# Mutating a minibinder against a DsrE family protein

The starting design is a 94-residue minibinder that rests its first and third helices against a DsrE family protein from Pygmaiobacter massiliensis.

Target sequence: MIKAVFHIDDAERWQMVFKNVENLLAYYADKSELAQIEIVSNGNAVVPLAQKDVAFSAAVETLTQKDVLVCACANALRGWEISAKDLLPNVNIVPAGVVELVEKQRDGYAYIKP

Starting design: NNQQSEEQEEKRYIQRYNRISERIFENAGKKLSLAEQIKALEKNIKELQKLAQELKHSKTPVLRMLYRMVQQKIRKVRRELRRVKRELRRQASQ

Predicted starting complex, target first:
């Protein structure tokens, strides 16, 4: 069983994050090994999670259907005036993105910032 | 030996979960009628429930985590089933 937490704080990096997460999923699925993957977004990376873009929404839905945990930092959402009701389905809110990153690393997650 | 046998059992359960999960994803992308979607979702719930029963008393950390994942997937599929049933009722009232 492997564990990885992806950190994104720049909205322009989402495509690289999606690509890297999909590669990780495919590799360990081929080995029949569990992969616990989380994405923690803060900064302006939370903005696309509320924009309802069709292609972006589909990419997030694909990952959440594959058991990827997609998280948005509550502090970042407040800074961008984004309410919970504006988020894509299955996006989780964490109280503070930096705390989530620290706690997951304490829990044995590899830290990845594409 | 016992370690290799346990690893093979774990892989078989993980593969079974992966097949169910992939089918759920593929079916969401198909042009199924609402009635067909309901039947597919109900079948997925039954298969996940059977898998959960087999994993319920598993001792290994991997299979205990898989059990939690199966339970979470059941909850997600049930929410989608409720959504599709509501949409079918809405269309029937038009």
């Amino acid at each position: 069983m492997i564990k990885a937490v992806f950190h994104i704080d720049d909205a322009e990096r989402w495509q690289m994050v999606f690509k890297n997460v999909e590669n990780l999923l495919a590799y360990y699925a081929d080995k029949s090994e569990l992969a616990q993957i989380e994405i923690v977004s803060n900064g302006n990376a939370v903005v696309p999670l509320a924009q309802k873009d069709v292609a972006f929404s589909a990419a997030v839905e694909t990952l959440t259907q594959k058991d990827v945990l997609v998280c948005a930092c509550a502090n970042a959402l407040r800074g961008w005036e984004i309410s919970a009701k504006d988020l894509l389905p299955n996006v989780n809110i964490v109280p503070a993105g930096v705390v989530e990153l620290v706690e997951k690393q304490r829990d044995g997650y590899a830290y990845i910032k594409p | 030996n016992n370690q290799q046998s346990e690893e093979q059992e774990e892989k078989r359960y993980i593969q079974r979960y992966n097949r169910i999960s992939e089918r759920i994803f593929e079916n969401a992308g198909k042009k199924l009628s609402l009635a067909e979607q309901i039947k597919a979702l109900e079948k997925n719930i039954k298969e996940l429930q059977k898998l959960a029963q087999e994993l319920k008393h598993s001792k290994t950390p991997v299979l205990r985590m898989l059990y939690r994942m199966v339970q979470q997937k059941i909850r997600k599929v049930r929410r989608e089933l409720r959504r599709v049933k509501r949409e079918l009722r809405r269309q029937a009232s038009q």

On binder helix 1, Lys11, Ile14 and Gln15 gather around the target's loop residue Ser32. Further along, Tyr17 hydrogen-bonds to target Asp67, and Phe25 lies against target Thr62 and Gln65. Target Leu34 is surrounded by binder Ile14 and, from helix 3, Val62, Met65, Leu66 and Met69. Binder Lys73 forms a salt bridge with target Asp67, and Lys76 hydrogen-bonds to the backbone of target Thr64.

All structures and effects on binding described here are computed, not measured.

## Candidate 1: A28N

Would A28N be preferred over the starting design for engaging the target?

Result: No; neither is predicted to bind better. Binder Ala28, on helix 1, has no lasting target contact, whereas asparagine hydrogen-bonds to target Gln65. The bond may only repay the cost of displacing water. The starting design remains the working design.

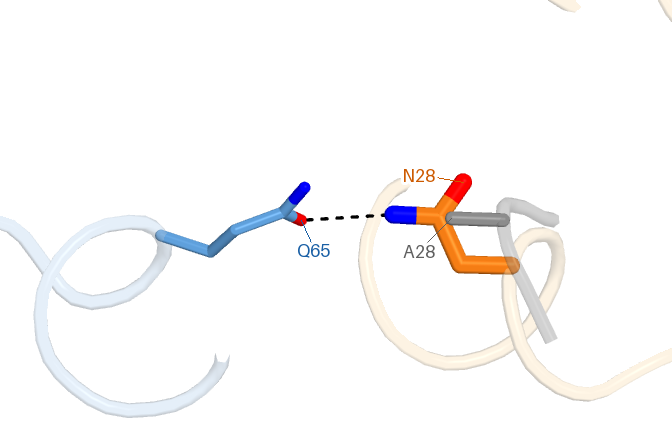
A28N beside target Gln65, with the old side chain gray, the new one orange and the target's residues blue. Each close-up shows one of several predicted models, with close polar atoms joined by dashes; the discussion ignores those that don't recur across predictions.

## Candidate 2: M65L

Should M65L be avoided?

Result: Yes, predicted binding drops. Methionine and leucine at this helix 3 position both lie against target Met1, Leu34 and Gln36, so the contacts do not explain the loss. Perhaps the flexible, unbranched methionine fits more closely. It stays.

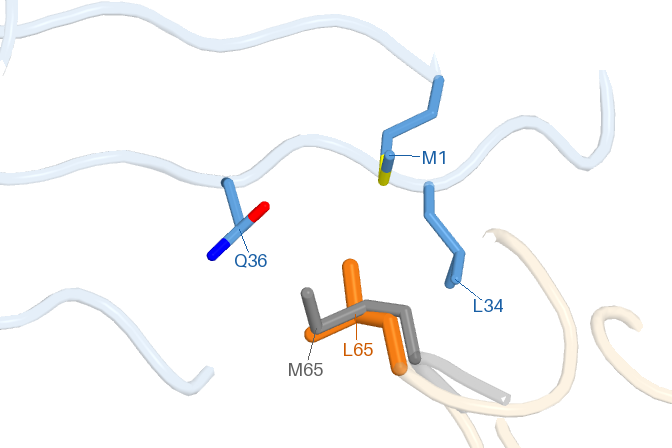
M65L with target Met1, Leu34 and Gln36.

## Candidate 3: F25S and M65L

Might the F25S, M65L variant be expected to bind more poorly?

Result: Yes, poorer binding is expected. Binder Phe25 covers target Thr62 and Gln65, while the small serine only grazes target Lys66. Binder Leu65 keeps methionine's partners. Since M65L is unfavorable alone, serine's share of the loss is unclear. Neither mutation is kept.

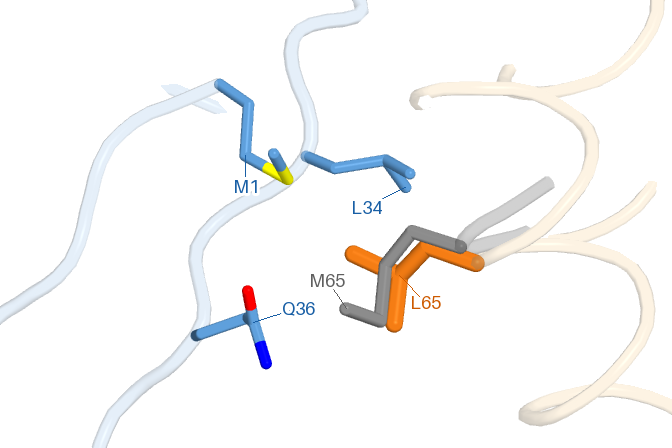
The M65L mutation of this pair, with target Met1, Leu34 and Gln36.

## Candidate 4: I14R and L66M

True or false: the I14R, L66M variant binds less tightly than the working design.

Result: True, it is predicted to bind far less tightly. Binder Ile14 and Leu66 both touch target Leu34 in the working design, but the variant cannot be placed reliably. A charge beside that nonpolar cluster may be disruptive, though neither mutation is isolated. Both are discarded.

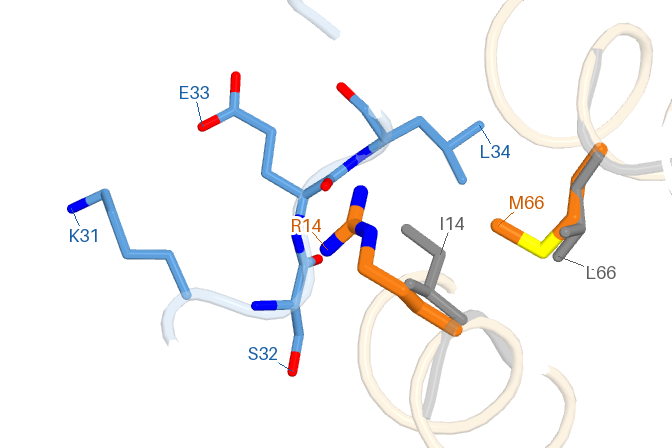
I14R and L66M laid onto the earlier design's pose, with target Lys31, Ser32, Glu33 and Leu34.

## Candidate 5: Q15R and F25V

Would the Q15R, F25V variant be preferred over the working design?

Result: Yes, it is predicted to bind better. Binder Arg15 only brushes target Ser32, giving up glutamine's hydrogen bond. Binder Val25 meets target Gln65 and Lys66, where phenylalanine meets Thr62 and Gln65. Binder Lys76 also loses its bond to target Thr64.

These contacts do not readily explain the gain. Valine may suit the target helix better, but neither mutation can be credited alone. Both enter the working design.

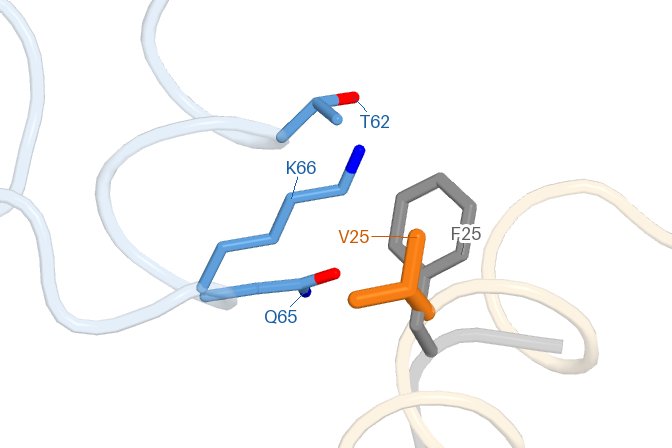
F25V with target Thr62, Gln65 and Lys66.

## Candidate 6: N18L

Should N18L be avoided?

Result: Not necessarily; it is modelled as neutral. On helix 1, leucine settles against target Ala29, which asparagine scarcely reaches, and binder Arg15 gains contact with target Ser32. However, binder Val62 and Met65 lose target Leu34, possibly cancelling the benefit. Asn18 stays.

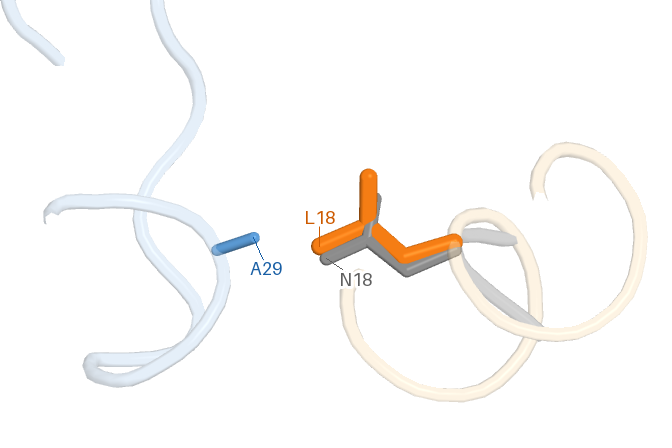
N18L with target Ala29.

## Candidate 7: I14L and R15L

Might the I14L, R15L variant be expected to bind more poorly?

Result: Yes, much poorer binding is expected. Binder Ile14 sits against target Ser32 and Leu34, with Arg15 skimming Ser32; with leucines there, no dependable arrangement emerges. Isoleucine's shape may matter beyond its nonpolar character, although losing arginine could also be responsible. The working design is unchanged.

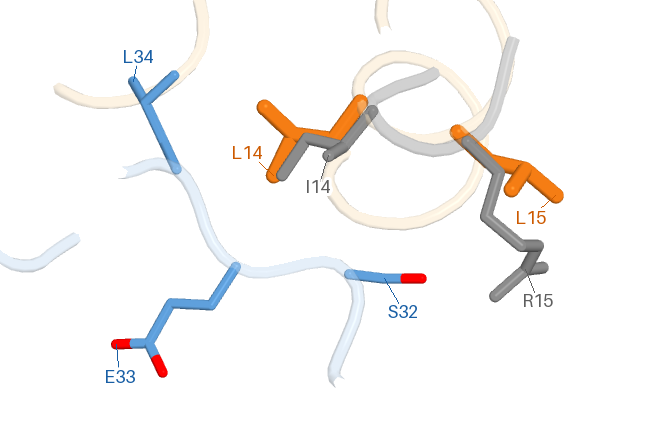
I14L and R15L with target Ser32, Glu33 and Leu34.

## Candidate 8: S21L

True or false: the S21L variant binds less tightly than the working design.

Result: False; it is computed to bind more tightly. Binder Ser21, on helix 1, hardly reaches target Gln65, Lys66 and Asp67. Leucine rests against Lys66, probably filling space beside the hydrocarbon part of that lysine. Contact with target Gln65 passes from binder Val25 to Ile24. S21L is carried forward.

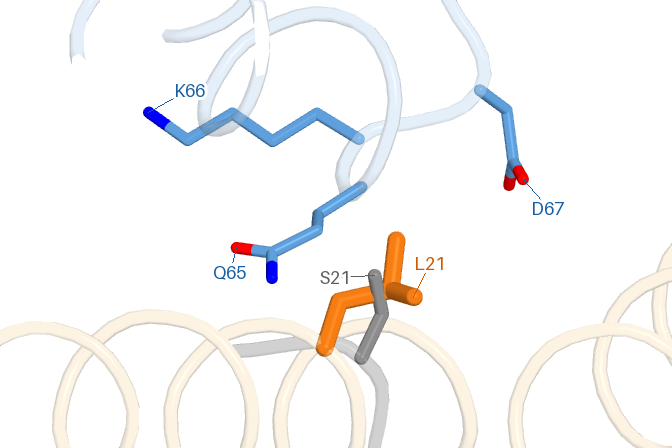
S21L with target Gln65, Lys66 and Asp67.

## Candidate 9: Y17F and L21I

Would the Y17F, L21I variant be preferred for engaging the target?

Result: No, the working design is predicted to bind far better. Without tyrosine's hydroxyl, binder Phe17 cannot hydrogen-bond to target Asp67 and makes only glancing contact. Binder Ile21 still meets target Lys66.

Around target Asp67, binder Met69 loses contact, Lys73 gains packing and Lys76 gains a salt bridge. The missing hydroxyl is the likeliest cause, though L21I may contribute. Neither is kept.

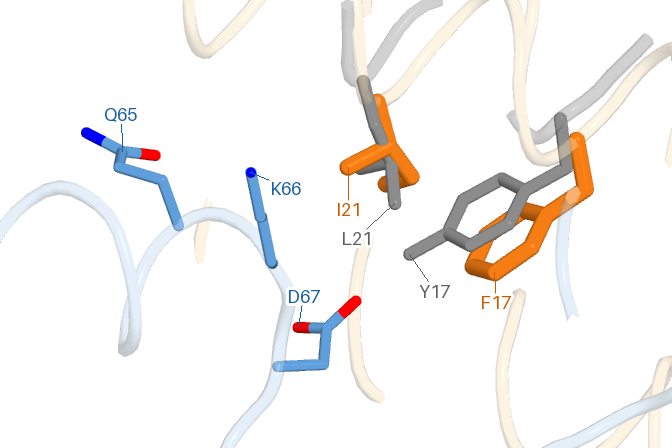
Y17F and L21I with target Gln65, Lys66 and Asp67.

## Candidate 10: I14G and L66W

Should I14G with L66W be avoided?

Result: Yes, predicted binding drops sharply. In the working design, Ile14 touches target Ser32, Glu33 and Leu34, and Leu66 also meets Leu34. The variant's placement is uncertain. Glycine removes a side chain and may loosen helix 1, while tryptophan may crowd the cluster. Both are dropped.

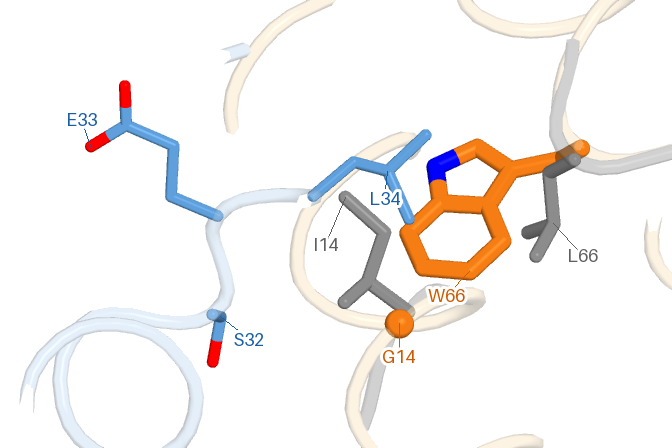
I14G and L66W laid onto the earlier design's pose, with target Ser32, Glu33 and Leu34.

## Candidate 11: I14F and V25S

Might the I14F, V25S variant be expected to bind more poorly?

Result: Yes, far poorer binding is expected. The mutations replace binder Ile14, against the target's Ser32–Leu34 loop, and binder Val25, against target Lys66. No trustworthy complex is obtained, so new contacts are unknown. Phenylalanine may be too bulky and serine too small. The working design stands.

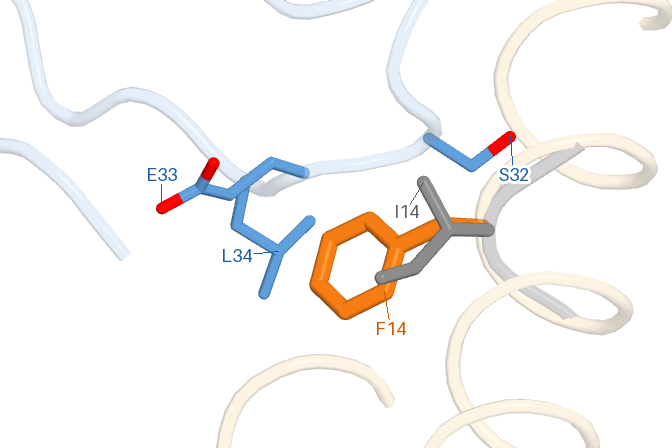
I14F laid onto the earlier design's pose, with target Ser32, Glu33 and Leu34.

## Candidate 12: L21R

True or false: the L21R variant binds less tightly than the working design.

Result: False; tighter binding is predicted. Like leucine, binder Arg21 lies along target Lys66, but it adds a hydrogen bond to that residue's backbone and a salt bridge with target Asp67. Its long stem seems to do leucine's job while its charged tip reaches polar partners.

Binder Arg15 loses a hydrogen bond to target Ser32 present in the Leu21 design, and contact with target Gln65 returns from binder Ile24 to Val25. L21R joins the working design.

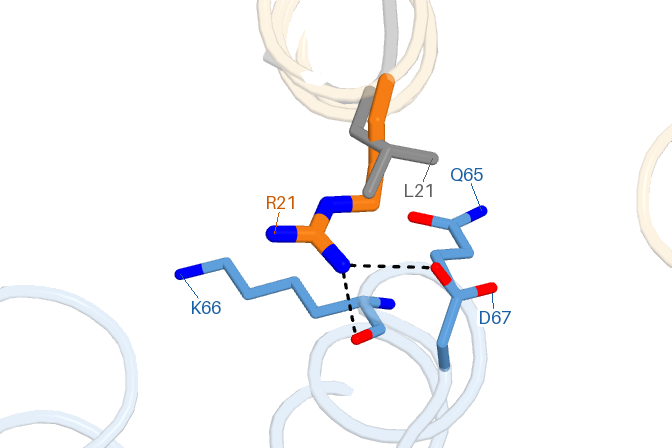
L21R with target Gln65, Lys66 and Asp67.

## Candidate 13: K30A

Would K30A be preferred over the working design?

Result: No; modelled binding is about equal. Binder position 30 lies in a loop where neither lysine nor alanine holds a target contact, which probably explains the indifference. Lys30 stays.

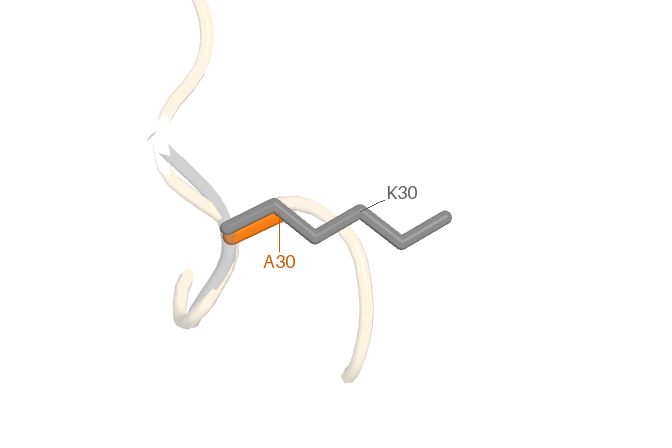
K30A, with no target residue close enough to draw.

## Candidate 14: V25S

Should V25S be avoided?

Result: Yes, computed binding drops. Binder Val25 leans on target Gln65 and Lys66, whereas serine keeps no persistent contact. With serine now tested alone, the position appears to need enough nonpolar bulk to reach the target helix. Valine is retained.

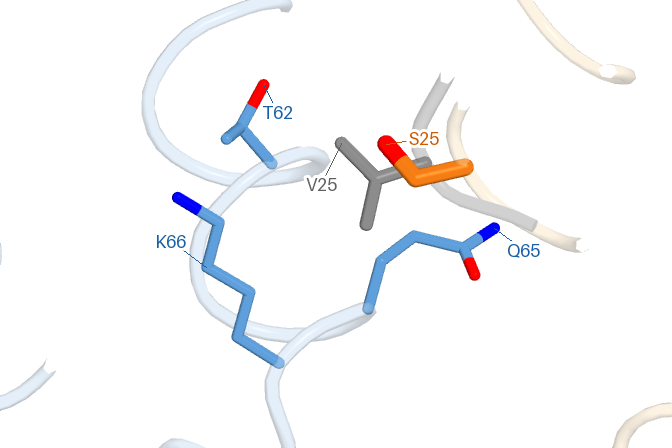
V25S with target Thr62, Gln65 and Lys66.

## Candidate 15: R15Q and Y17E

Might the R15Q, Y17E variant be expected to bind more poorly?

Result: Yes, much weaker binding is expected. In the working design, Arg15 only skims target Ser32, while Tyr17 hydrogen-bonds to target Asp67. The variant finds no reliable position. Since the starting design accommodates Gln15, suspicion falls on glutamate, which could repel Asp67, though it is not tested alone. Neither mutation is adopted.

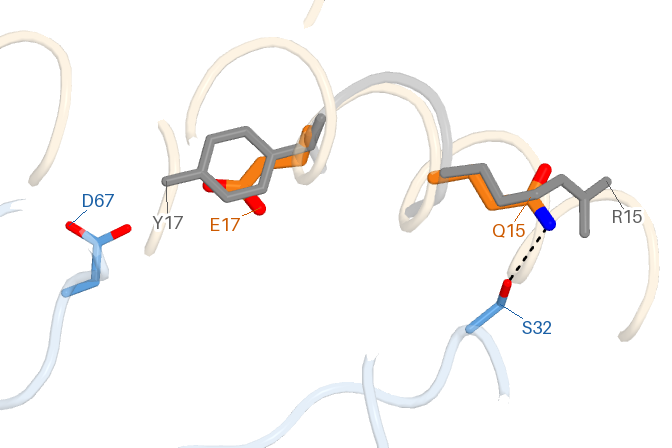
R15Q and Y17E with target Ser32 and Asp67.

## Candidate 16: N18L and K76Q

True or false: the N18L, K76Q variant binds less tightly than the working design.

Result: False; predicted binding is roughly equal. Binder Leu18 again firms up a faint contact with target Ala29, and binder Arg15 settles against target Ser32, but binder Val62 loses target Leu34. On helix 3, Lys76 grazes target Thr64, and glutamine grazes both Thr64 and Gln65. These small changes seem to balance, and neither mutation is kept.

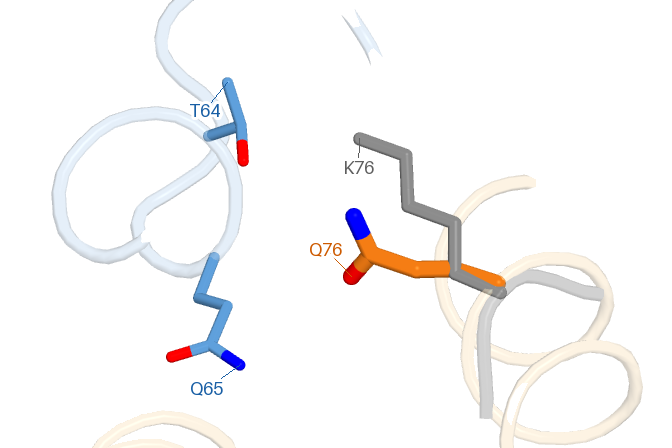
K76Q with target Thr64 and Gln65.

## The final design

The best design overall is candidate 12: NNQQSEEQEEKRYIRRYNRIRERIVENAGKKLSLAEQIKALEKNIKELQKLAQELKHSKTPVLRMLYRMVQQKIRKVRRELRRVKRELRRQASQ

Relative to the start, it carries Q15R, S21R (by way of leucine) and F25V. It is predicted to bind far better, and its interface is modelled with confidence.

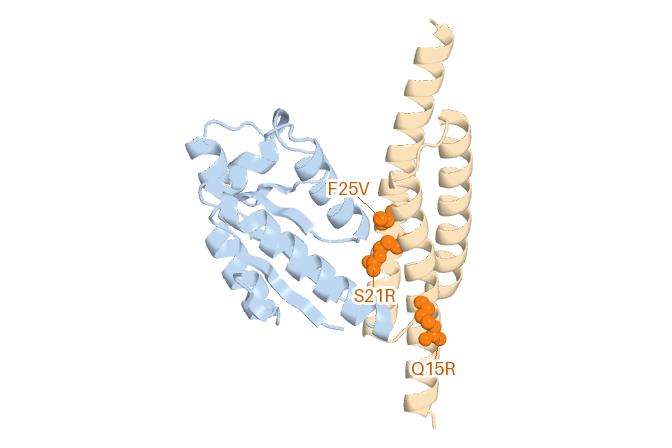
The whole final complex, target pale blue and binder pale orange, with side chains that differ from the start as orange spheres.

## What this target wants from a binder

Around target Leu34, the predictions favor a nonpolar cluster of binder Ile14, Val62, Met65, Leu66 and Met69. Methionine is preferred to leucine at 65. Ile14 looks safest left alone: every candidate replacing it fares far worse, although each also carries another mutation.

Around target Asp67, they favor hydrogen-bond donors and positive charge, supplied by binder Tyr17, Arg21 and Lys73. At binder position 21, leucine beats serine, and arginine, offering both packing and polar bonds, beats leucine. Nearby, a compact nonpolar valine at binder position 25 suits target Gln65 and Lys66.

The predictions argue against serine at binder position 25 and, from paired mutations only, against removing Tyr17's hydroxyl or placing an acid there. The mutations tried at binder positions 18, 28, 30 and 76 bring no predicted gain, even where they add a contact.